Engineer: The target is a MOSC domain-containing protein from an Acidimicrobiia bacterium: MAHVTGIHISEDTWPGRPHSVEEVEAIAGQGLVGDRKFGARRQISIVSTEELDEAAAKLGDAIPMGSTRRQITISEGRFTREPGSAIRLGDVVVEVAGDCSPCDEMEESVGPGARAALVQLGGVVGAIVEGGVIRVGDPVEFE

The starting binder is an antibody Fv: VH: DVQLQESGPSLVKPSQTLSLTCSVTGDSDEDDPRSWIRKFPGNRLEYMGYVTYNGGAFYNPSLKSRISITRDTSKNQYYLDLNSVTTEDTATYYCANDGFKYWGQGTLVTVSA VL: DIVLTQSPATLSVTPGNSVSLSCRASQSIDDYLHWYQQKSHESPRLLIKYASERESGIPSRFRGRGRGTRFRLSINSVETEDFGMYFCQQSKEKNLTFGGGTKLEIK

The predicted pose of the binder on its target:
């Protein structure tokens, strides 16, 4: 059963450095409260340990939780990257907008080779359509 | 790579509004906040503020009554408006991405009668 | 506002020698301190982020250290391309501020 295993936010400091929190408020149409990208078009990013384990095998090295710079980490599952599918994080509902593509900042955080290893394994981005509080341990449902 | 370029007038009269455009090209993250920074004669840098994708903004409190930063995401541009300028607003104005890794070339704006 | 005080205002150095630049914050900013180089007629260039992390492509002769209120940028074996202005900048608060700069010039 999938559940939230980690929440990483970058507060208002620039450039934000992710740190773990036990919970975060999600506002429909906007993003995660307290995160520096609040109000962005891609309101939330989600990565799965199952996909990260595959990426770590390709990389030949560990990928520490939070190092990918994604906000929400879930315990298991593989994402559909087509727009329109939904992910429930406790009471919060996220509509998937697409793949969360690897970037230079992510490779700097994880290490050399990470961009290639995380192709199609680095999670998804989406819009929050039902808000609420996301907590570590919350159940995750793919809808 | 991301490229940023400032454009606008190089000379503005006191009491008028200074208006600049930053054009963003290349592989930019649309979700990154877009910032303005200025450098005065004498090498003093001042952060002016940012605008987010959805139009939210932060402004340096020293400028808050005079500044507006806006964006047009369809054109991949963002703008600085600074009202009621004085000669003390003479500076080189830069646009920059979030993280200040990429900067525009800078544009010198002189405020003079 | 968080005030950053850089010293000295000017450093004269012969290429090959090493220098250390100081940045002091008016209150603790943890490691939320970044360093920039700006040469004449160029835009600022990010060198060091978070006090000690070199930006990609920055030579290893640039080293940053510090935490809290006192920070230093070291340049080992200064090269002729290193002359110019150096600025520190804090990101502890949204109202980002810069130091007054240190000019590194040839002796």

Where does it sit?

Analyst: Mostly on target loops: E11 to R17, which includes W14, and the basic stretch from R36 to R42. G29, strand residues Q30 and Q43, and helix residues D104 and E108 complete the site. The binder's heavy chain (HC) brings acidic side chains to the basic stretch, while its light chain (LC) supplies most of the residues around W14. Numbering is sequential along each chain, and residues without HC or LC belong to the target. Nothing here is measured: all structures and effects on binding are computed.

Engineer: The first step pairs LC Y32->R in CDR-L1 with LC L96->N in CDR-L3. What happens?

Analyst: The pair is predicted to stabilize the complex, and the result becomes the working design. LC Y32 has no lasting contact, and the arginine lands near R17, a like charge. LC L96 rests against W14, whereas the asparagine only grazes T13 and W14. These contacts don't explain the gain, and neither mutation can be credited alone.

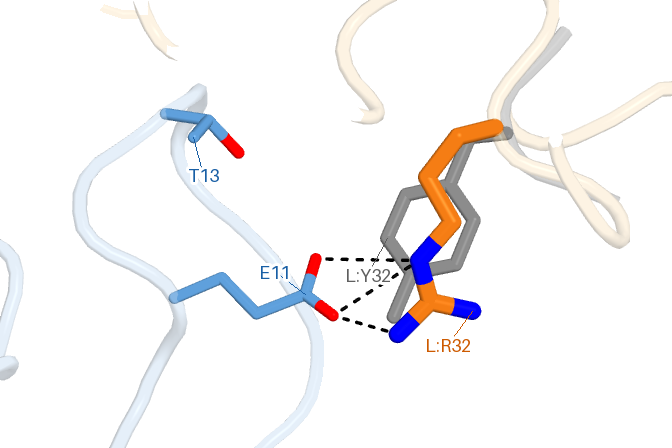
LC Y32->R near E11 and T13, with the old side chain in gray, the new one in orange and target residues in blue. Only one of the repeated predictions is pictured each time, with dashes for its possible hydrogen bonds; only those that persist from model to model count as bonds in the text.

Engineer: What about HC N54->G in CDR-H2 with LC D31->N in CDR-L1?

Analyst: That is a large predicted loss, so the working design stands. HC N54 hydrogen-bonds to the backbone of G29, G39 and A40, and LC D31 forms a salt bridge with R17. The variant has no reliable placement on the target. Losing the polar side chain, the negative charge or both could be responsible.

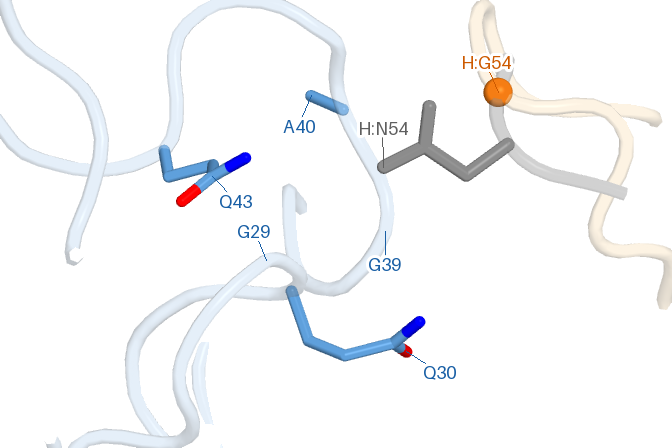
HC N54->G with target residues G29, Q30, G39, A40 and Q43.

Engineer: And HC N54->S alone?

Analyst: Predicted binding is essentially unchanged, and asparagine stays. Serine keeps the hydrogen bonds and close fit with G39 but lacks those to G29 and A40. A small polar side chain seems enough, provided it holds G39.

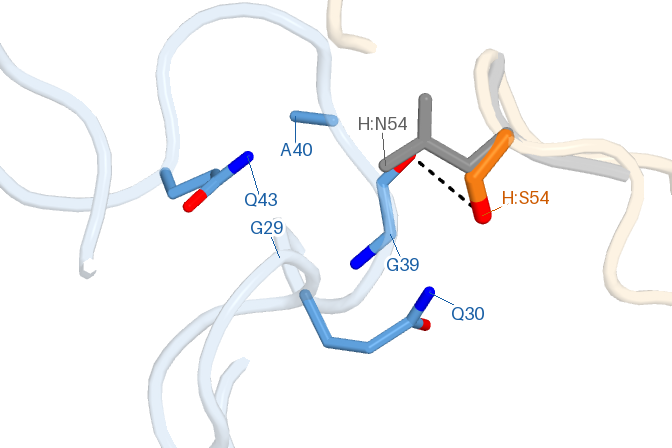
HC N54->S with target residues G29, Q30, G39, A40 and Q43.

Engineer: Suppose we take HC N54->Q together with LC E55->V in CDR-L2.

Analyst: This is expected to be a stronger binder, and both mutations enter the working design. The longer glutamine still bonds to the backbone at G29, G39 and A40, and also reaches Q30. LC E55 has no steady partner, though it starts out near the like-charged E108, which the neutral valine just brushes. Nearby, HC D29 trades its salt bridge to K37 for one to R41, which HC E30 lets go. Extra reach or the removal of an acid could each help, but this step cannot separate them.

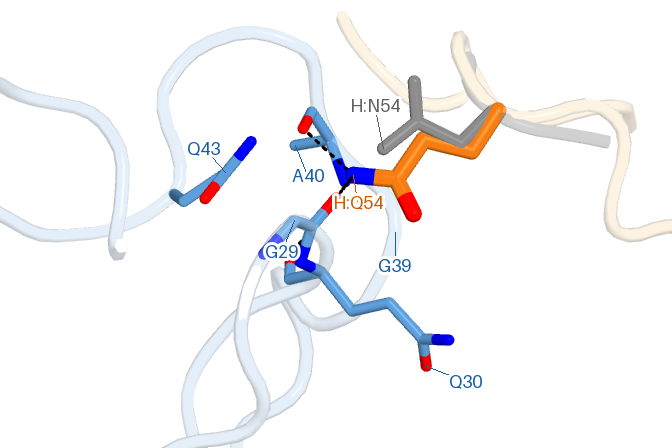
HC N54->Q with target residues G29, Q30, G39, A40 and Q43.

Engineer: How does HC D32->V in CDR-H1 fare?

Analyst: It is predicted to destabilize the complex and is dropped. HC D32 lies against A40 and hydrogen-bonds through its backbone to K37. Valine loses both interactions and only skims R36 and K37, while neighboring contacts rearrange. A branched, nonpolar side chain probably suits this basic surface less well than an acid.

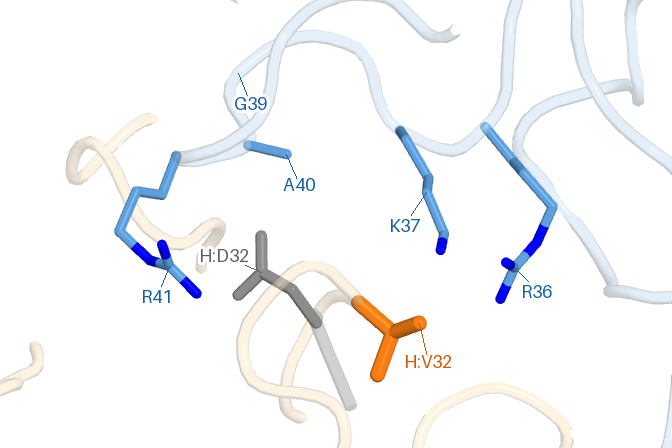
HC D32->V with target residues R36, K37, G39, A40 and R41.

Engineer: What comes of HC Y102->N in CDR-H3 plus LC K94->Q in CDR-L3?

Analyst: The prediction is about level, so neither is kept. HC position 102 has no persistent contact with either side chain, and glutamine at LC 94 leans on T13 as lysine does. The starting salt bridge from LC K94 to D12 is already absent from the working design, which may be why the charge seems dispensable.

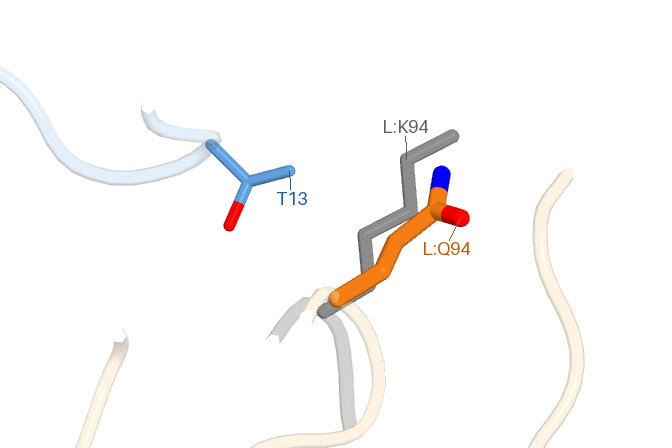
LC K94->Q with target residue T13.

Engineer: And HC Y53->Q, in CDR-H2?

Analyst: It is expected to be a much weaker binder, and tyrosine stays. The ring of HC Y53 lies against A40 and R41, and with glutamine the complex has no dependable arrangement. A broad aromatic face can cover both an alanine and an arginine side chain, which a flexible amide probably cannot match.

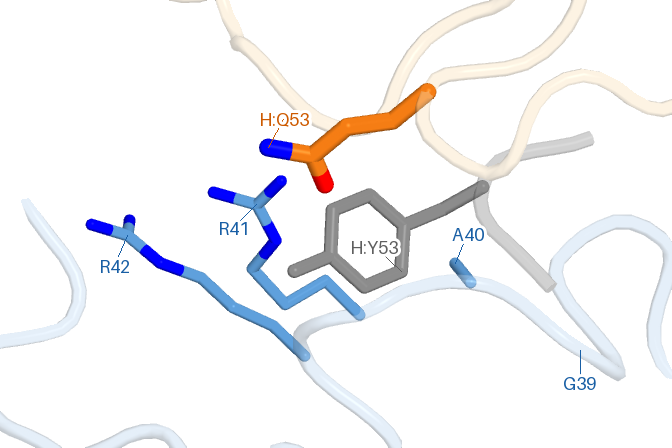
HC Y53->Q with target residues G39, A40, R41 and R42.

Engineer: Back in CDR-L2, what does LC V55->T do?

Analyst: It makes no appreciable predicted difference, so valine remains. The two side chains have similar shapes, and each makes only glancing contact with E108. Elsewhere, HC D29 loses its salt bridge to R42. This peripheral position appears to accept either small neutral residue.

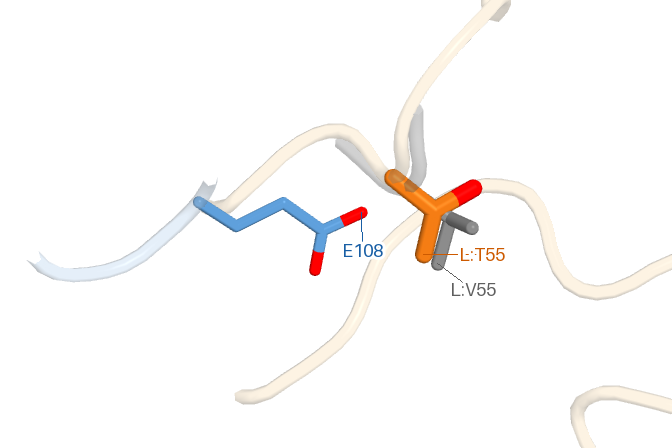
LC V55->T with target residue E108.

Engineer: What about LC S91->N in CDR-L3?

Analyst: A predicted loss, and it is not carried forward. LC S91 fits against W14 and hydrogen-bonds through its backbone to T13. Asparagine gives up both for a hydrogen bond to the W14 backbone, and CDR-H1 contacts shift too. The snug fit of a small residue may be worth more here than a new polar bond.

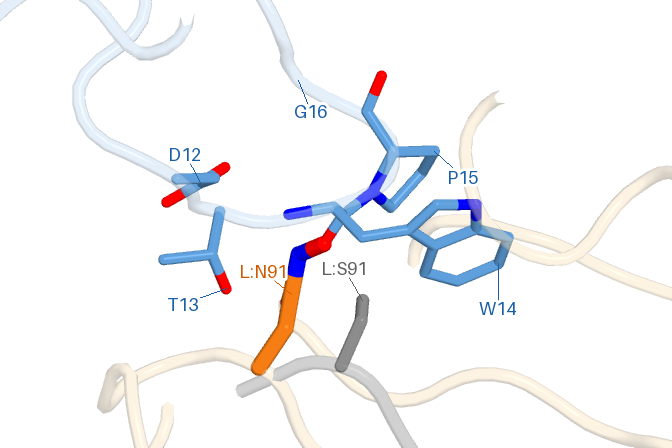
LC S91->N with target residues D12, T13, W14, P15 and G16.

Engineer: How about HC P33->L in CDR-H1?

Analyst: That gives a predicted gain and joins the working design. Proline lightly touches R36 and K37, and leucine lightly touches T13 and R36. More changes around it: HC E30 takes R41 back from HC D29, and HC D31 settles against A40 and takes over the backbone hydrogen bond to K37 from HC D32. Removing proline's constraint may let the loop reseat, since leucine's own contacts are too faint to explain much.

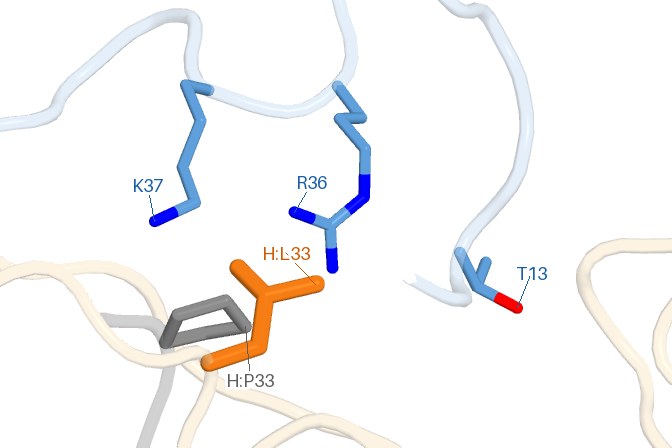
HC P33->L with target residues T13, R36 and K37.

Engineer: What if LC H34->M in CDR-L1 is combined with LC S91->Y?

Analyst: The combination is predicted to destabilize the complex severely and is discarded. Both original residues line the space around W14, and the variant finds no trustworthy binding position. Tyrosine may crowd the tryptophan, consistent with the asparagine result at LC 91, but replacing the histidine ring could also contribute.

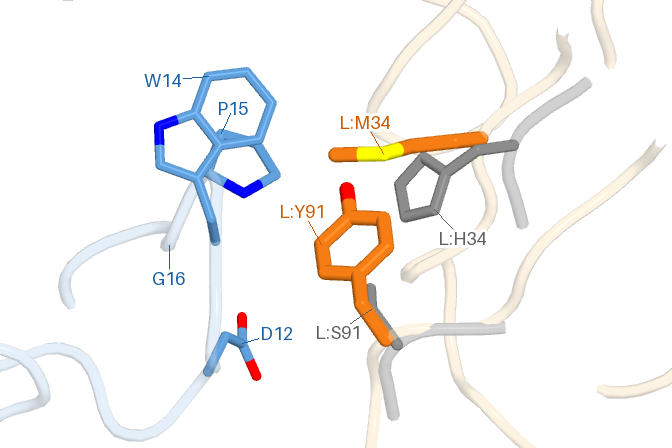
LC S91->Y and LC H34->M with target residues D12, W14, P15 and G16.

Engineer: And HC D98->E in CDR-H3?

Analyst: The predicted loss is large, so aspartate stays. Glutamate retains the salt bridges to R36 and K37 and even adds contact with P15 and R36. However, HC E30 switches from R41 to R42, and HC D31 loses its hold on A40 and its backbone bond to K37. The extra methylene may push the neighboring loop out of register. Keeping the charge is apparently not enough.

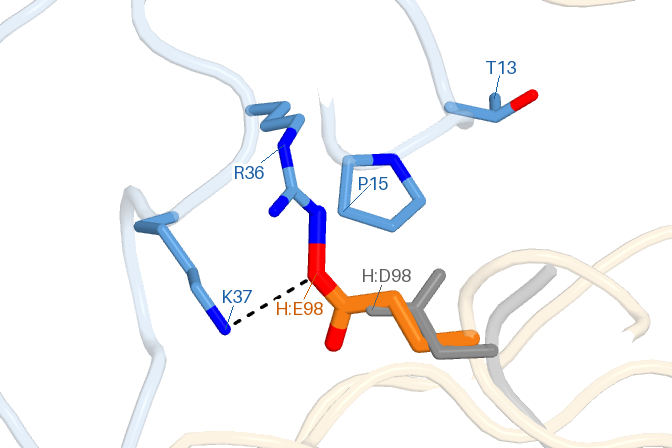
HC D98->E with target residues T13, P15, R36 and K37.

Engineer: What follows from HC D31->T in CDR-H1 with LC R32->T in CDR-L1?

Analyst: We should expect a far weaker binder, and the working design keeps both originals. HC D31 forms a salt bridge with R42, bonds to the backbone of R41 and R42, and contacts K37 and A40. By now LC R32 pairs with D12 and lies along R17. Neither threonine holds any contact, and the HC D29 bridge to R42 and the HC Q54 bond to A40 also go. Each target loop loses a charged partner, though the shares of the damage are unknown.

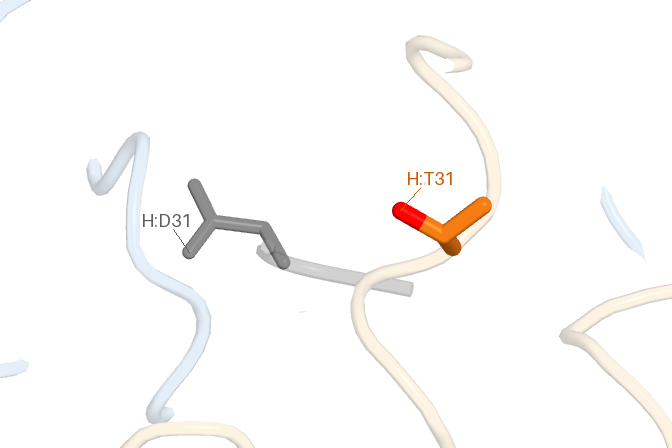
HC D31->T, with the old binder laid onto the new pose and no target residue close enough to be drawn.

Engineer: And LC E93->G in CDR-L3?

Analyst: It is predicted to stabilize the complex and is adopted. Glutamate only grazes T13, whereas the glycine backbone hydrogen-bonds to D12 and to the backbone of T13. LC K94 also gains a backbone bond to T13, and LC R32 loses its close like-charge approach to R17. Glycine's flexibility, and one less acid near D12, plausibly let the loops draw together.

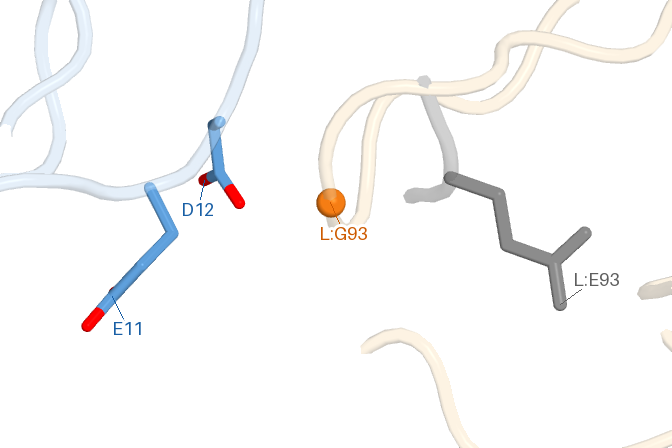
LC E93->G with target residues E11 and D12.

Engineer: Which design comes out best overall?

Analyst: That last one, with HC P33->L and N54->Q, and LC Y32->R, E55->V, E93->G and L96->N. It is expected to be a much stronger binder than the start, and its interface is modelled with confidence. Its sequence is: VH: DVQLQESGPSLVKPSQTLSLTCSVTGDSDEDDLRSWIRKFPGNRLEYMGYVTYQGGAFYNPSLKSRISITRDTSKNQYYLDLNSVTTEDTATYYCANDGFKYWGQGTLVTVSA VL: DIVLTQSPATLSVTPGNSVSLSCRASQSIDDRLHWYQQKSHESPRLLIKYASERVSGIPSRFRGRGRGTRFRLSINSVETEDFGMYFCQQSKGKNNTFGGGTKLEIK

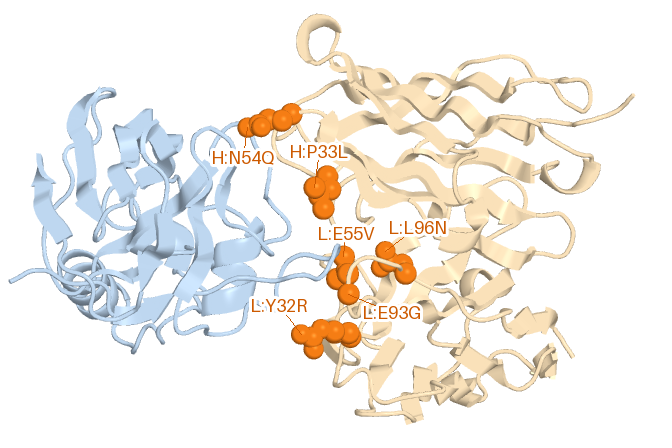
The whole final complex, with the target in pale blue, the binder in pale orange and side chains that differ from the start as orange spheres.

Engineer: So what does this target want from a binder?

Analyst: The predictions favor acids facing its basic stretch: HC E30 at R41, HC D31 against the R41 and R42 backbone, HC D32 beside them, and specifically the short HC D98 at R36. They favor an aromatic HC Y53 over A40 and R41, and a polar side chain at HC 54 that bonds to the backbone around G39.

On the other loop, W14 is enclosed by HC F100 and LC H34, L46, Y50, Q89 and a small S91. R17 pairs with LC D31 and E53, and D12 with LC R32. Glycine at LC 93 and leucine at HC 33 are favored beside T13. Near E108, which pairs with LC K49, a small neutral residue suits LC 55.

The predictions argue against enlarging LC 91, lengthening HC 98, removing the ring at HC 53, or stripping charges from the CDR-H1 and CDR-L1 contact residues, although that last warning rests partly on paired mutations.